# Substitutions in an antibody Fv directed at a FeoA-like domain

A phenylalanine projects from a strand of the target, a Flavobacteriaceae ferrous iron transporter FeoA-like domain-containing protein, and meets both chains of the starting antibody Fv. All structures and binding outcomes described here are computational predictions, not measurements.

Target sequence: MVMTLDQLPKSQPSVIKAINTENVPLKLIEIGCMAGNIVEVLQVAPLADPIYIKVNDSFMSIRRDLAEQIEVELI

Starting Fv: VH: QVQLVQSGGEVKKPGASVKVSCKASGYTFTDYAISWVRQAPGQGLEWMGWIVPEVGLTNYEQKFQGRVTMTTDTSTGTAYMELRSLTSDDTAVYYCARGGDHEEFFSLFSYMDVWGQGTTVTVSS VL: DIQLTQSPDSLAVSLGERATINCKSSQSLDAGSNRYKMLAWYQQKPGQPPKLLIYWASTRASGVPDRFSGSGSGTDFTLTISSLQAEDVAVYYCQQTLQMPLTFGGGTKVDIK

This is the structural model for those sequences.
Amino acid sequence: MVMTLDQLPKSQPSVIKAINTENVPLKLIEIGCMAGNIVEVLQVAPLADPIYIKVNDSFMSIRRDLAEQIEVELI
Amino acid sequence: QVQLVQSGGEVKKPGASVKVSCKASGYTFTDYAISWVRQAPGQGLEWMGWIVPEVGLTNYEQKFQGRVTMTTDTSTGTAYMELRSLTSDDTAVYYCARGGDHEEFFSLFSYMDVWGQGTTVTVSS
Amino acid sequence: DIQLTQSPDSLAVSLGERATINCKSSQSLDAGSNRYKMLAWYQQKPGQPPKLLIYWASTRASGVPDRFSGSGSGTDFTLTISSLQAEDVAVYYCQQTLQMPLTFGGGTKVDIK
């Protein structure tokens, strides 16, 4: 089952399957948001944006509109 | 001016608890993580954990898991660290420190750019 | 956990001369597409909190003099003070920021010879 990162439930490790490169900043790819890496949603801010995530070992936040560009598959 | 101001030093007996406050000013408190770091007399730096004020997400070093609670009050821009079941090994200076801006990737925990002045906690029988 | 080993434990350098401090990690600190080296350097003077000098191995923090530079990748990192000044007498710590728990090196004390 494939979904976008903004739809991923908390505490569910998943594999990044694809990224829409036309709408995703190169910096996001440079930090490890790329196919094959593991991502997990840790918390969502009260207004549903931003989303706090872990990509492999790295902790960061991401805006919902960028998370919509990242396809993930549950492990 | 970005600043972290901590509560004053404390003397405690073994078995007691201590709660250190860290008042932030000069920046948007919810945009940055807060780490707590301690330093025993004549020793190096030891990371205890961090908290993300916007969501209350915490990560504690394993040796403090179960004894430490980190919280924030976003209305006052204050972070708190409570350490319970104190022993003489907990005698140290306790620092709060601000990480990088959450809007810049990899910055939340990549460095600690602003530090509080430190709070000395002495545990003696 | 990632262990950091600093060397030397202490160092005495004449004013105006180069001081070199090493930090070795038990595993690679490269992150992302290997563009980030997750290591920071701090300076601590007696009775003061640590002060950030360098992050991402080589990026100088705001207000830090040009004589401080960081280098390295993978497991081997160096802090260099190109021309030691009297105010640089301090203990220097490296910190890895790749994985939790965040860990520090044991420190290197720098003195005037």

The prefixes H: and L: mark the antibody's heavy and light chains, each numbered sequentially, and unprefixed residues belong to the target. Initially that phenylalanine, Phe59, lies against H:Trp50, H:Phe109 and L:Met100. CDR-H2 covers Tyr52, while CDR-H3 and CDR-L1 meet the helix bearing Lys27, Glu30 and Ile31. Each candidate is built on and compared with the template, the best design so far.

## 1. H:E54L/H:F105G

H:E54L/H:F105G scores above the starting design and becomes the template. In CDR-H2, H:Leu54 gives up glutamate's hydrogen bond to Tyr52 but adds Pro50 to its Ala45 contact, a nonpolar pairing suited to leucine. In CDR-H3, H:Gly105 replaces ring packing against Lys27, Leu28 and Ile31 with a backbone hydrogen bond to Arg63.

The pose shifts: H:His102 releases Tyr52 and Ser61, and H:Glu103 leaves Arg63 to join H:Asp101 in salt bridges with Lys27. Glycine's flexibility may permit this rearrangement, although neither substitution is tested alone.

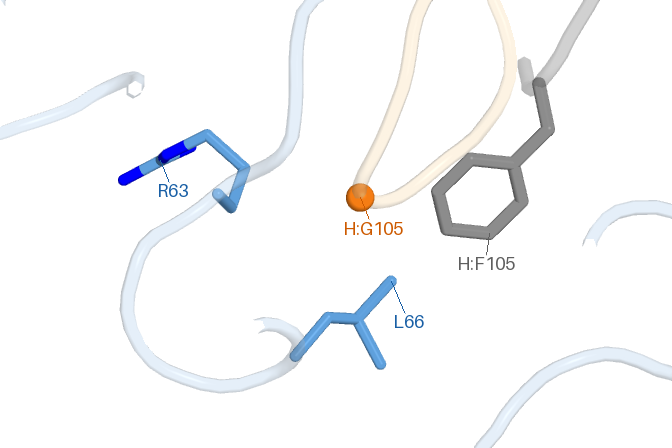
H:F105G near Arg63 and Leu66, with the old binder laid onto the new pose (old side chain gray, new orange, target residues blue). The close-ups each come from a single predicted structure, whose polar contacts are dashed; the text follows the consensus of the predictions, so the two can differ.

## 2. L:Y36F

L:Y36F scores level with the template, which is retained. Either ring at this CDR-L1 position rests against Lys27, Glu30 and Ile31, so the tyrosine hydroxyl appears to add little here.

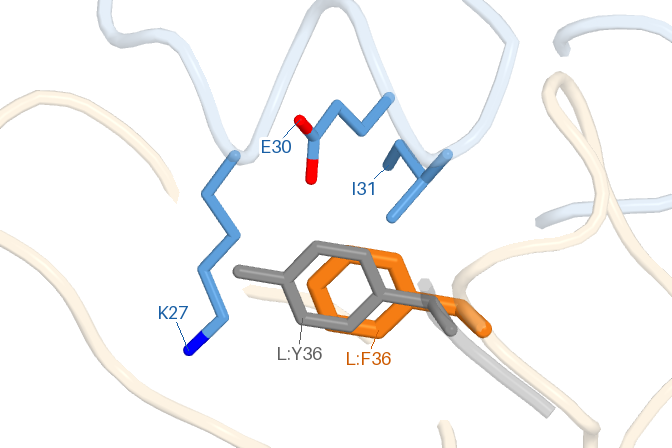
L:Y36F beside Lys27, Glu30 and Ile31.

## 3. H:D101K/H:E103L

With H:D101K/H:E103L, predicted affinity is lower, and the pair is dropped. Both CDR-H3 salt bridges to Lys27 disappear. H:Lys101 finds no stable partner, while H:Leu103 moves to Pro50 and Arg63 and bonds to Ser61 through its backbone. The backbone bonds from H:Gly105 to Arg63 and H:Ser107 to Ser61 also break, suggesting that the acidic pair helps position the loop.

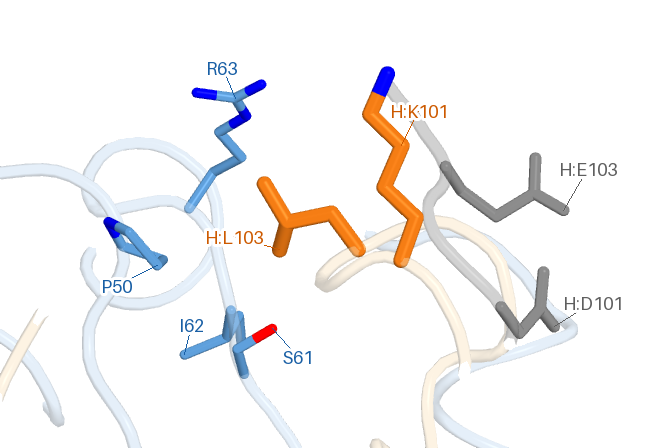
H:D101K/H:E103L with Pro50, Ser61, Ile62 and Arg63, the old binder superposed on the new pose.

## 4. H:G105F/L:Q99K

H:G105F/L:Q99K scores below the template and is not kept. The restored H:Phe105 contacts Lys27, Leu28 and Leu66, but the pose shifts, and the Arg63 backbone bond and both Lys27 salt bridges are lost. In CDR-L3, L:Lys99 adds a salt bridge to glutamine's existing contact with Asp57. The result fits a preference for H:Gly105, although the lysine's share is unresolved.

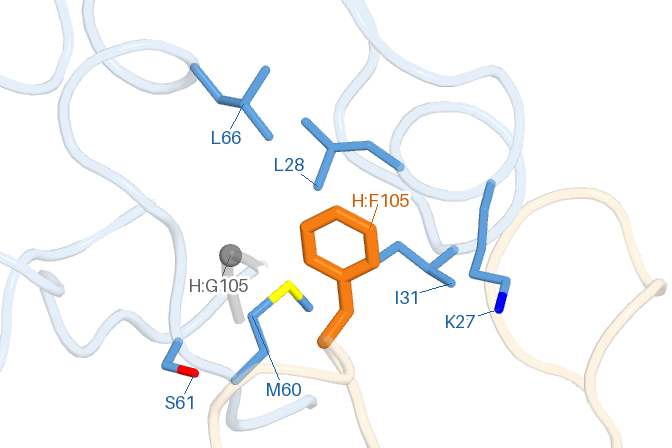
H:G105F among Lys27, Leu28, Ile31 and Leu66, the old binder superposed on the new pose.

## 5. H:W50M/L:Y36W

H:W50M/L:Y36W leaves predicted affinity about the same, and the template stands. In CDR-H2, methionine only grazes Phe59, where tryptophan packs. L:Trp36 keeps tyrosine's packing against the helix and adds a hydrogen bond to Glu30. A loss and a gain may cancel, or both may be small.

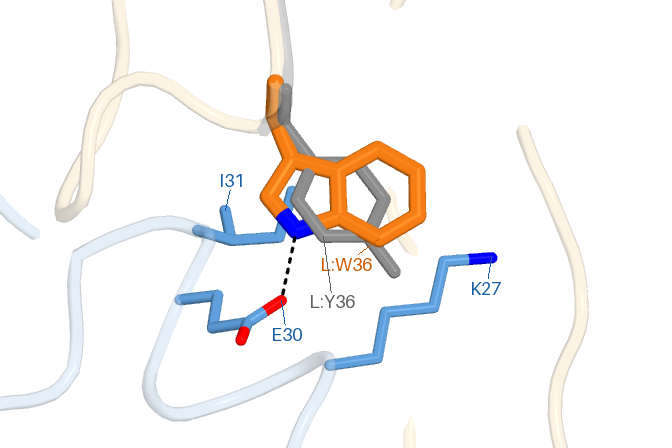
L:Y36W beside Lys27, Glu30 and Ile31.

## 6. L:S33E/L:R35M

L:S33E/L:R35M scores on a par with the template and is not adopted. In CDR-L1, L:Glu33 loses serine's backbone bond to Glu30, and L:Met35 preserves arginine's packing on Glu30 without the salt bridge. These polar interactions therefore seem dispensable in this setting.

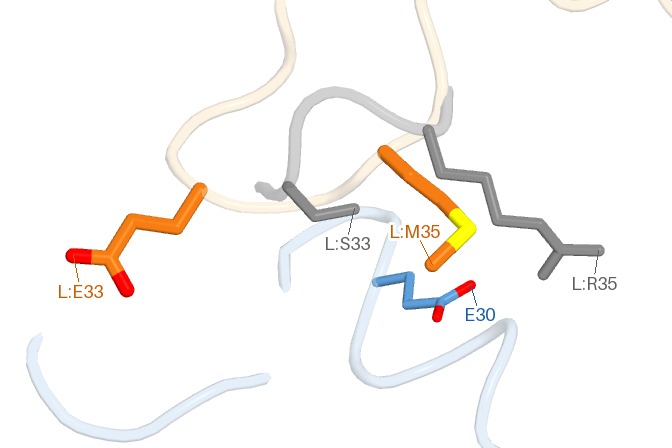
L:S33E/L:R35M with Glu30.

## 7. H:E103Y

Predicted affinity is lower for H:E103Y, so glutamate stays. Tyrosine leaves Lys27 for Pro50 and Arg63, much as leucine does in candidate 3. The H:Asp101 salt bridge and the backbone bonds of H:Gly105 and H:Ser107 vanish, although H:His102 regains Tyr52 and Ser61. This single substitution suggests that H:Glu103 organizes the loop by pairing with Lys27.

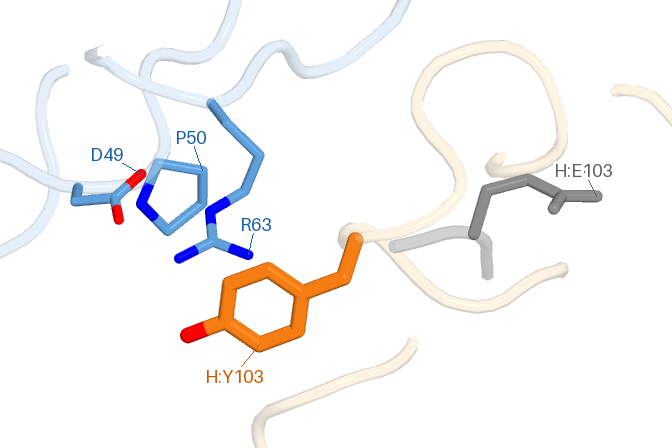
H:E103Y near Asp49, Pro50 and Arg63, the old binder superposed on the new pose.

## 8. L:G32N

L:G32N scores above the template and is carried forward. Glycine at this CDR-L1 position only skims the end of the target helix, whereas asparagine packs against the target's Gly32 and Met34. The added contact apparently outweighs losing the backbone bond between L:Ser33 and Glu30.

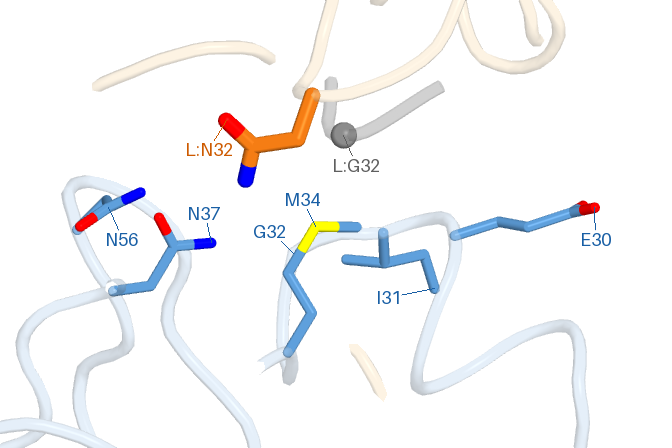
L:G32N with target residues including Glu30, Ile31, Gly32 and Met34.

## 9. H:F109L/L:N32G

The H:F109L/L:N32G candidate has lower predicted affinity and is set aside. In CDR-H3, leucine retains the packing and backbone bond with Phe59 but lacks phenylalanine's reach to Tyr52 and Met60. L:Gly32 surrenders the packing just gained, while the L:Ser33 bond returns. That reversal could explain the decline by itself, leaving leucine's cost uncertain.

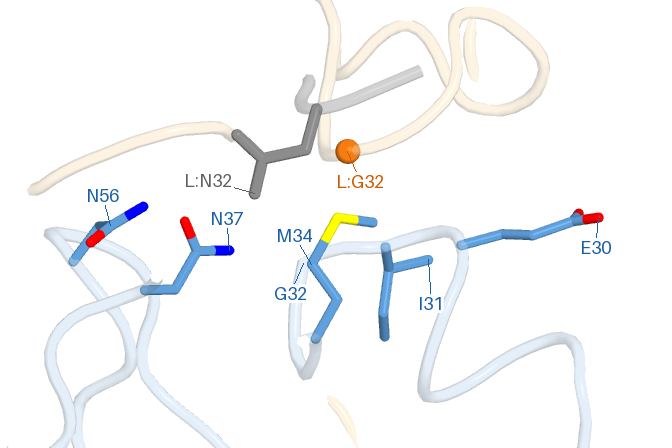
L:N32G with target residues including Glu30, Ile31, Gly32 and Met34.

## 10. H:F109R/L:R35K

H:F109R/L:R35K scores far below the template and is discarded. H:Arg109 loses the packing on Tyr52, Phe59 and Met60, along with the Phe59 backbone bond. L:Lys35 fails to keep the Glu30 salt bridge, and H:Asp101 releases Lys27. Because candidate 6 tolerates losing the Glu30 bridge, the likelier cause is the charge that H:Arg109 brings to a hydrophobic patch.

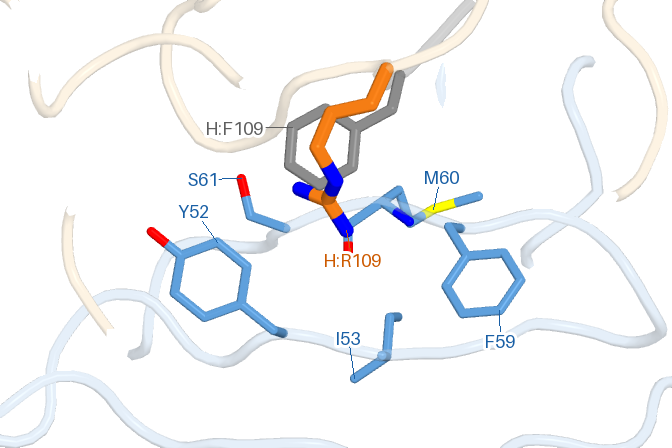
H:F109R near Tyr52, Phe59, Met60 and Ser61.

## 11. L:A31D

With L:A31D, predicted affinity is much lower, and alanine is retained. Alanine in CDR-L1 lightly brushes Ile31, and aspartate brushes both Ile31 and Glu30. Farther away, H:Asp101 loses its salt bridge, and H:Gly105 and H:Ser107 their backbone bonds. A carboxylate beside an acidic and a nonpolar residue is plausibly unfavorable, but the faint local contacts do not explain so large an effect.

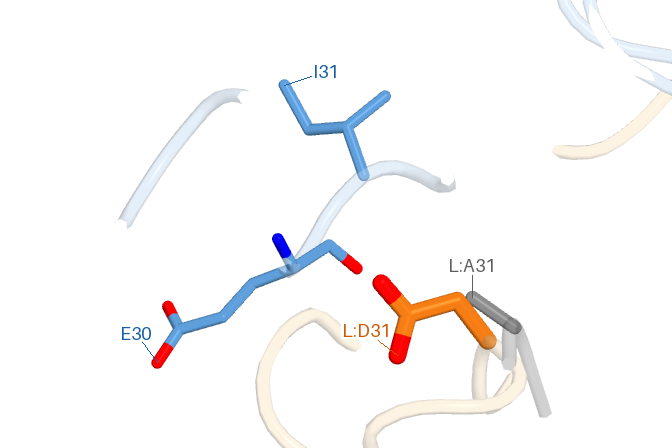
L:A31D beside Glu30 and Ile31.

## 12. H:V55W

H:V55W scores far below the template, which remains in place. Valine in CDR-H2 sits against Gln43, Ala45 and Tyr52. Tryptophan keeps these and adds Val44, Pro50, Ile51 and Ser61. The broader contact does not account for the decline, though strain from accommodating the bulky ring is one possibility.

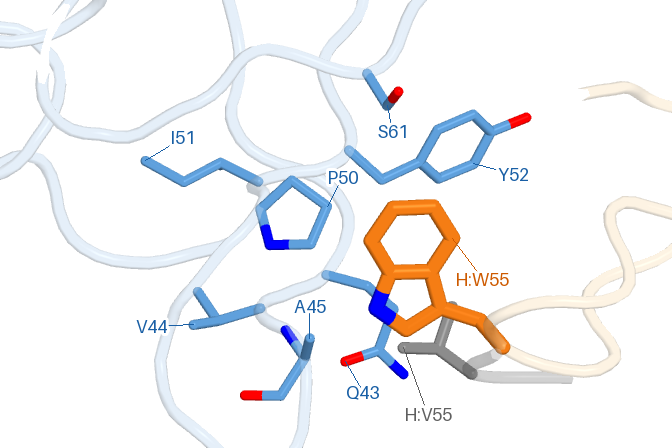
H:V55W among Gln43, Ala45, Pro50, Tyr52 and neighboring target residues.

## 13. H:V52S/L:L102Y

H:V52S/L:L102Y has higher predicted affinity and becomes the template. Serine preserves valine's contact with Tyr52 from CDR-H2. In CDR-L3, tyrosine just reaches Phe59, whereas leucine has no stable target contact. Elsewhere, H:Leu54 gains packing on Pro50, and L:Arg35 and L:Tyr36 add contacts with Glu30, while L:Asn32 loses its packing. The benefit may be indirect and cannot be assigned to either substitution.

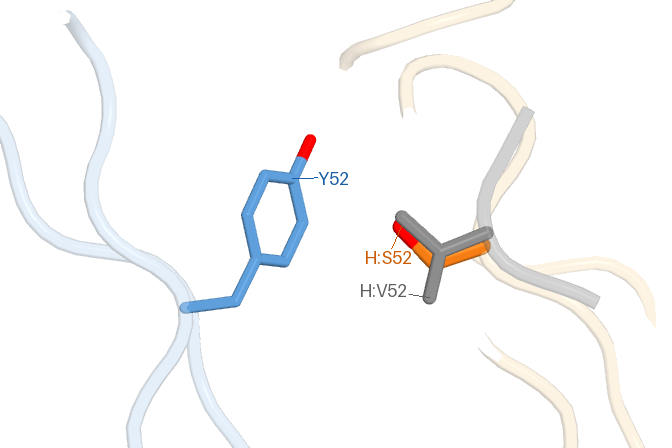
H:V52S beside the target's Tyr52.

## 14. H:V55R/H:E103N

H:V55R/H:E103N scores far below the template and is dropped. The complex cannot be modelled reliably, so the new contacts are unknown. Arginine replaces the compact valine against Gln43, Ala45 and Tyr52, and asparagine removes a charge that pairs with Lys27. Candidates 7 and 12 suggest that either change could contribute.

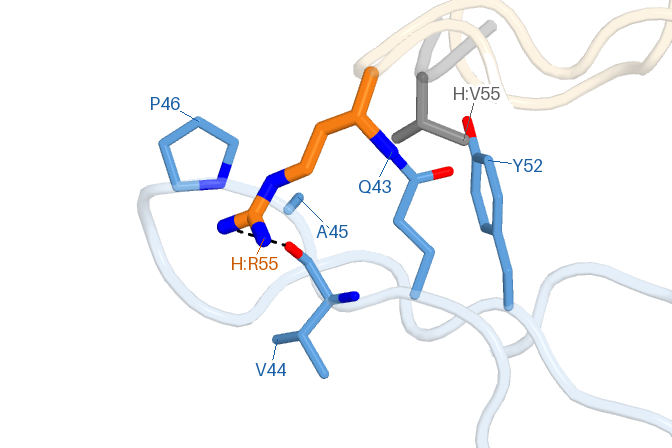
H:V55R with Gln43, Val44, Ala45, Pro46 and Tyr52.

## 15. H:L108N/L:Y36Q

For H:L108N/L:Y36Q, predicted affinity is much lower, and neither substitution is kept. In CDR-H3, H:Asn108 holds Ile31 but loses leucine's contact with Met60. L:Gln36 still bonds to Glu30 but loses tyrosine's contact with Ile31, and L:Arg35 moves from Glu30 to Met34. Both substitutions put polar amides where larger nonpolar surfaces cover hydrophobic target residues, a plausible shared cause.

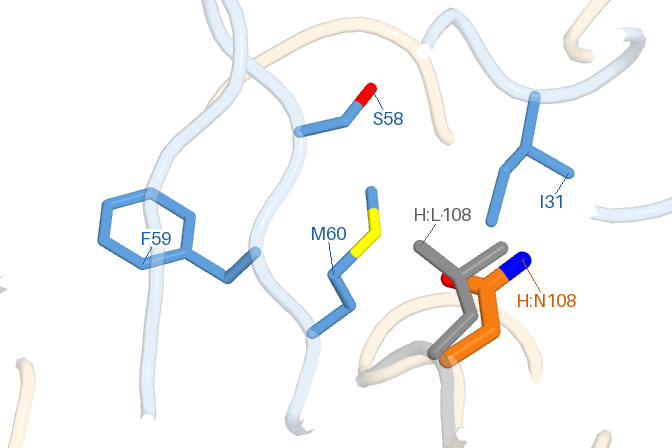
H:L108N near Ile31, Ser58, Phe59 and Met60.

## 16. H:T30R/L:R35G

H:T30R/L:R35G scores below the template and is not adopted. In CDR-H1, arginine remains as marginal to Tyr52 as threonine. L:Gly35 loses both the packing and the salt bridge with Glu30, and the L:Tyr36 hydrogen bond also goes, despite new contacts from L:Ala31 and L:Asn32. Since L:Met35 is tolerated in candidate 6, lost packing or added loop flexibility may matter more than charge, although H:Arg30 could contribute.

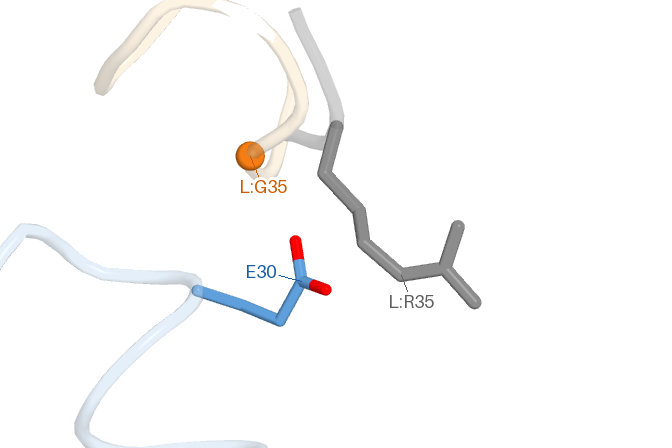
L:R35G beside Glu30.

## 17. L:M38R

L:M38R gives higher predicted affinity and is carried forward. Methionine in CDR-L1 scarcely reaches Ile31, whereas arginine hydrogen-bonds to the Ile31 backbone and to Ser58. Its long side chain and multiple donors appear well suited to bridging helix and strand. L:Asn32 regains Met34, while L:Tyr36 loses its Glu30 hydrogen bond and L:Trp56 its Lys27 contact.

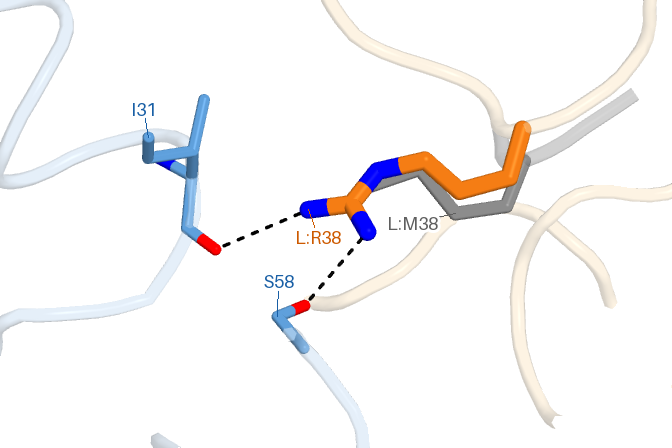
L:M38R with Ile31 and Ser58.

## Final design and target preferences

Candidate 17 is the best design overall and scores far above the start, with a confidently predicted interface. It carries H:V52S/H:E54L/H:F105G and L:G32N/L:M38R/L:L102Y.

Final Fv: VH: QVQLVQSGGEVKKPGASVKVSCKASGYTFTDYAISWVRQAPGQGLEWMGWISPLVGLTNYEQKFQGRVTMTTDTSTGTAYMELRSLTSDDTAVYYCARGGDHEEGFSLFSYMDVWGQGTTVTVSS VL: DIQLTQSPDSLAVSLGERATINCKSSQSLDANSNRYKRLAWYQQKPGQPPKLLIYWASTRASGVPDRFSGSGSGTDFTLTISSLQAEDVAVYYCQQTLQMPYTFGGGTKVDIK

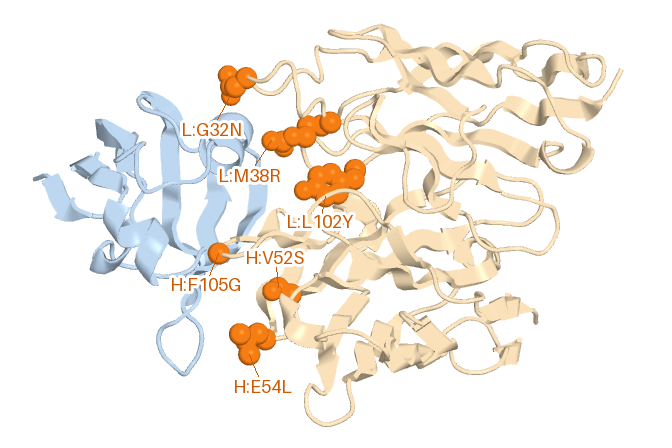
The final complex, with the target pale blue, the binder pale orange and side chains that differ from the start as orange spheres.

The predictions favor a CDR-H3 whose backbone bonds to Phe59, Ser61 and Arg63, an arrangement seen with flexible H:Gly105 and with acidic H:Asp101 and H:Glu103 facing Lys27. Hydrophobic side chains carry the center: H:Phe106 on Leu28 and Ile31, H:Leu108 on Ile31 and Met60, and H:Phe109 on Tyr52, Phe59 and Met60. Beside them, the favored designs place aliphatic H:Leu54 and compact H:Val55 against Ala45.

On the light chain, the predictions favor an aromatic ring at L:36, asparagine at L:32 near Met34, and arginine at L:38 donating hydrogen bonds to the Ile31 backbone and Ser58. They disfavor aspartate at L:31, bulk at H:55 and loss of the acid at H:103. Paired substitutions also argue against charged or polar replacements in the hydrophobic center and against glycine at L:35.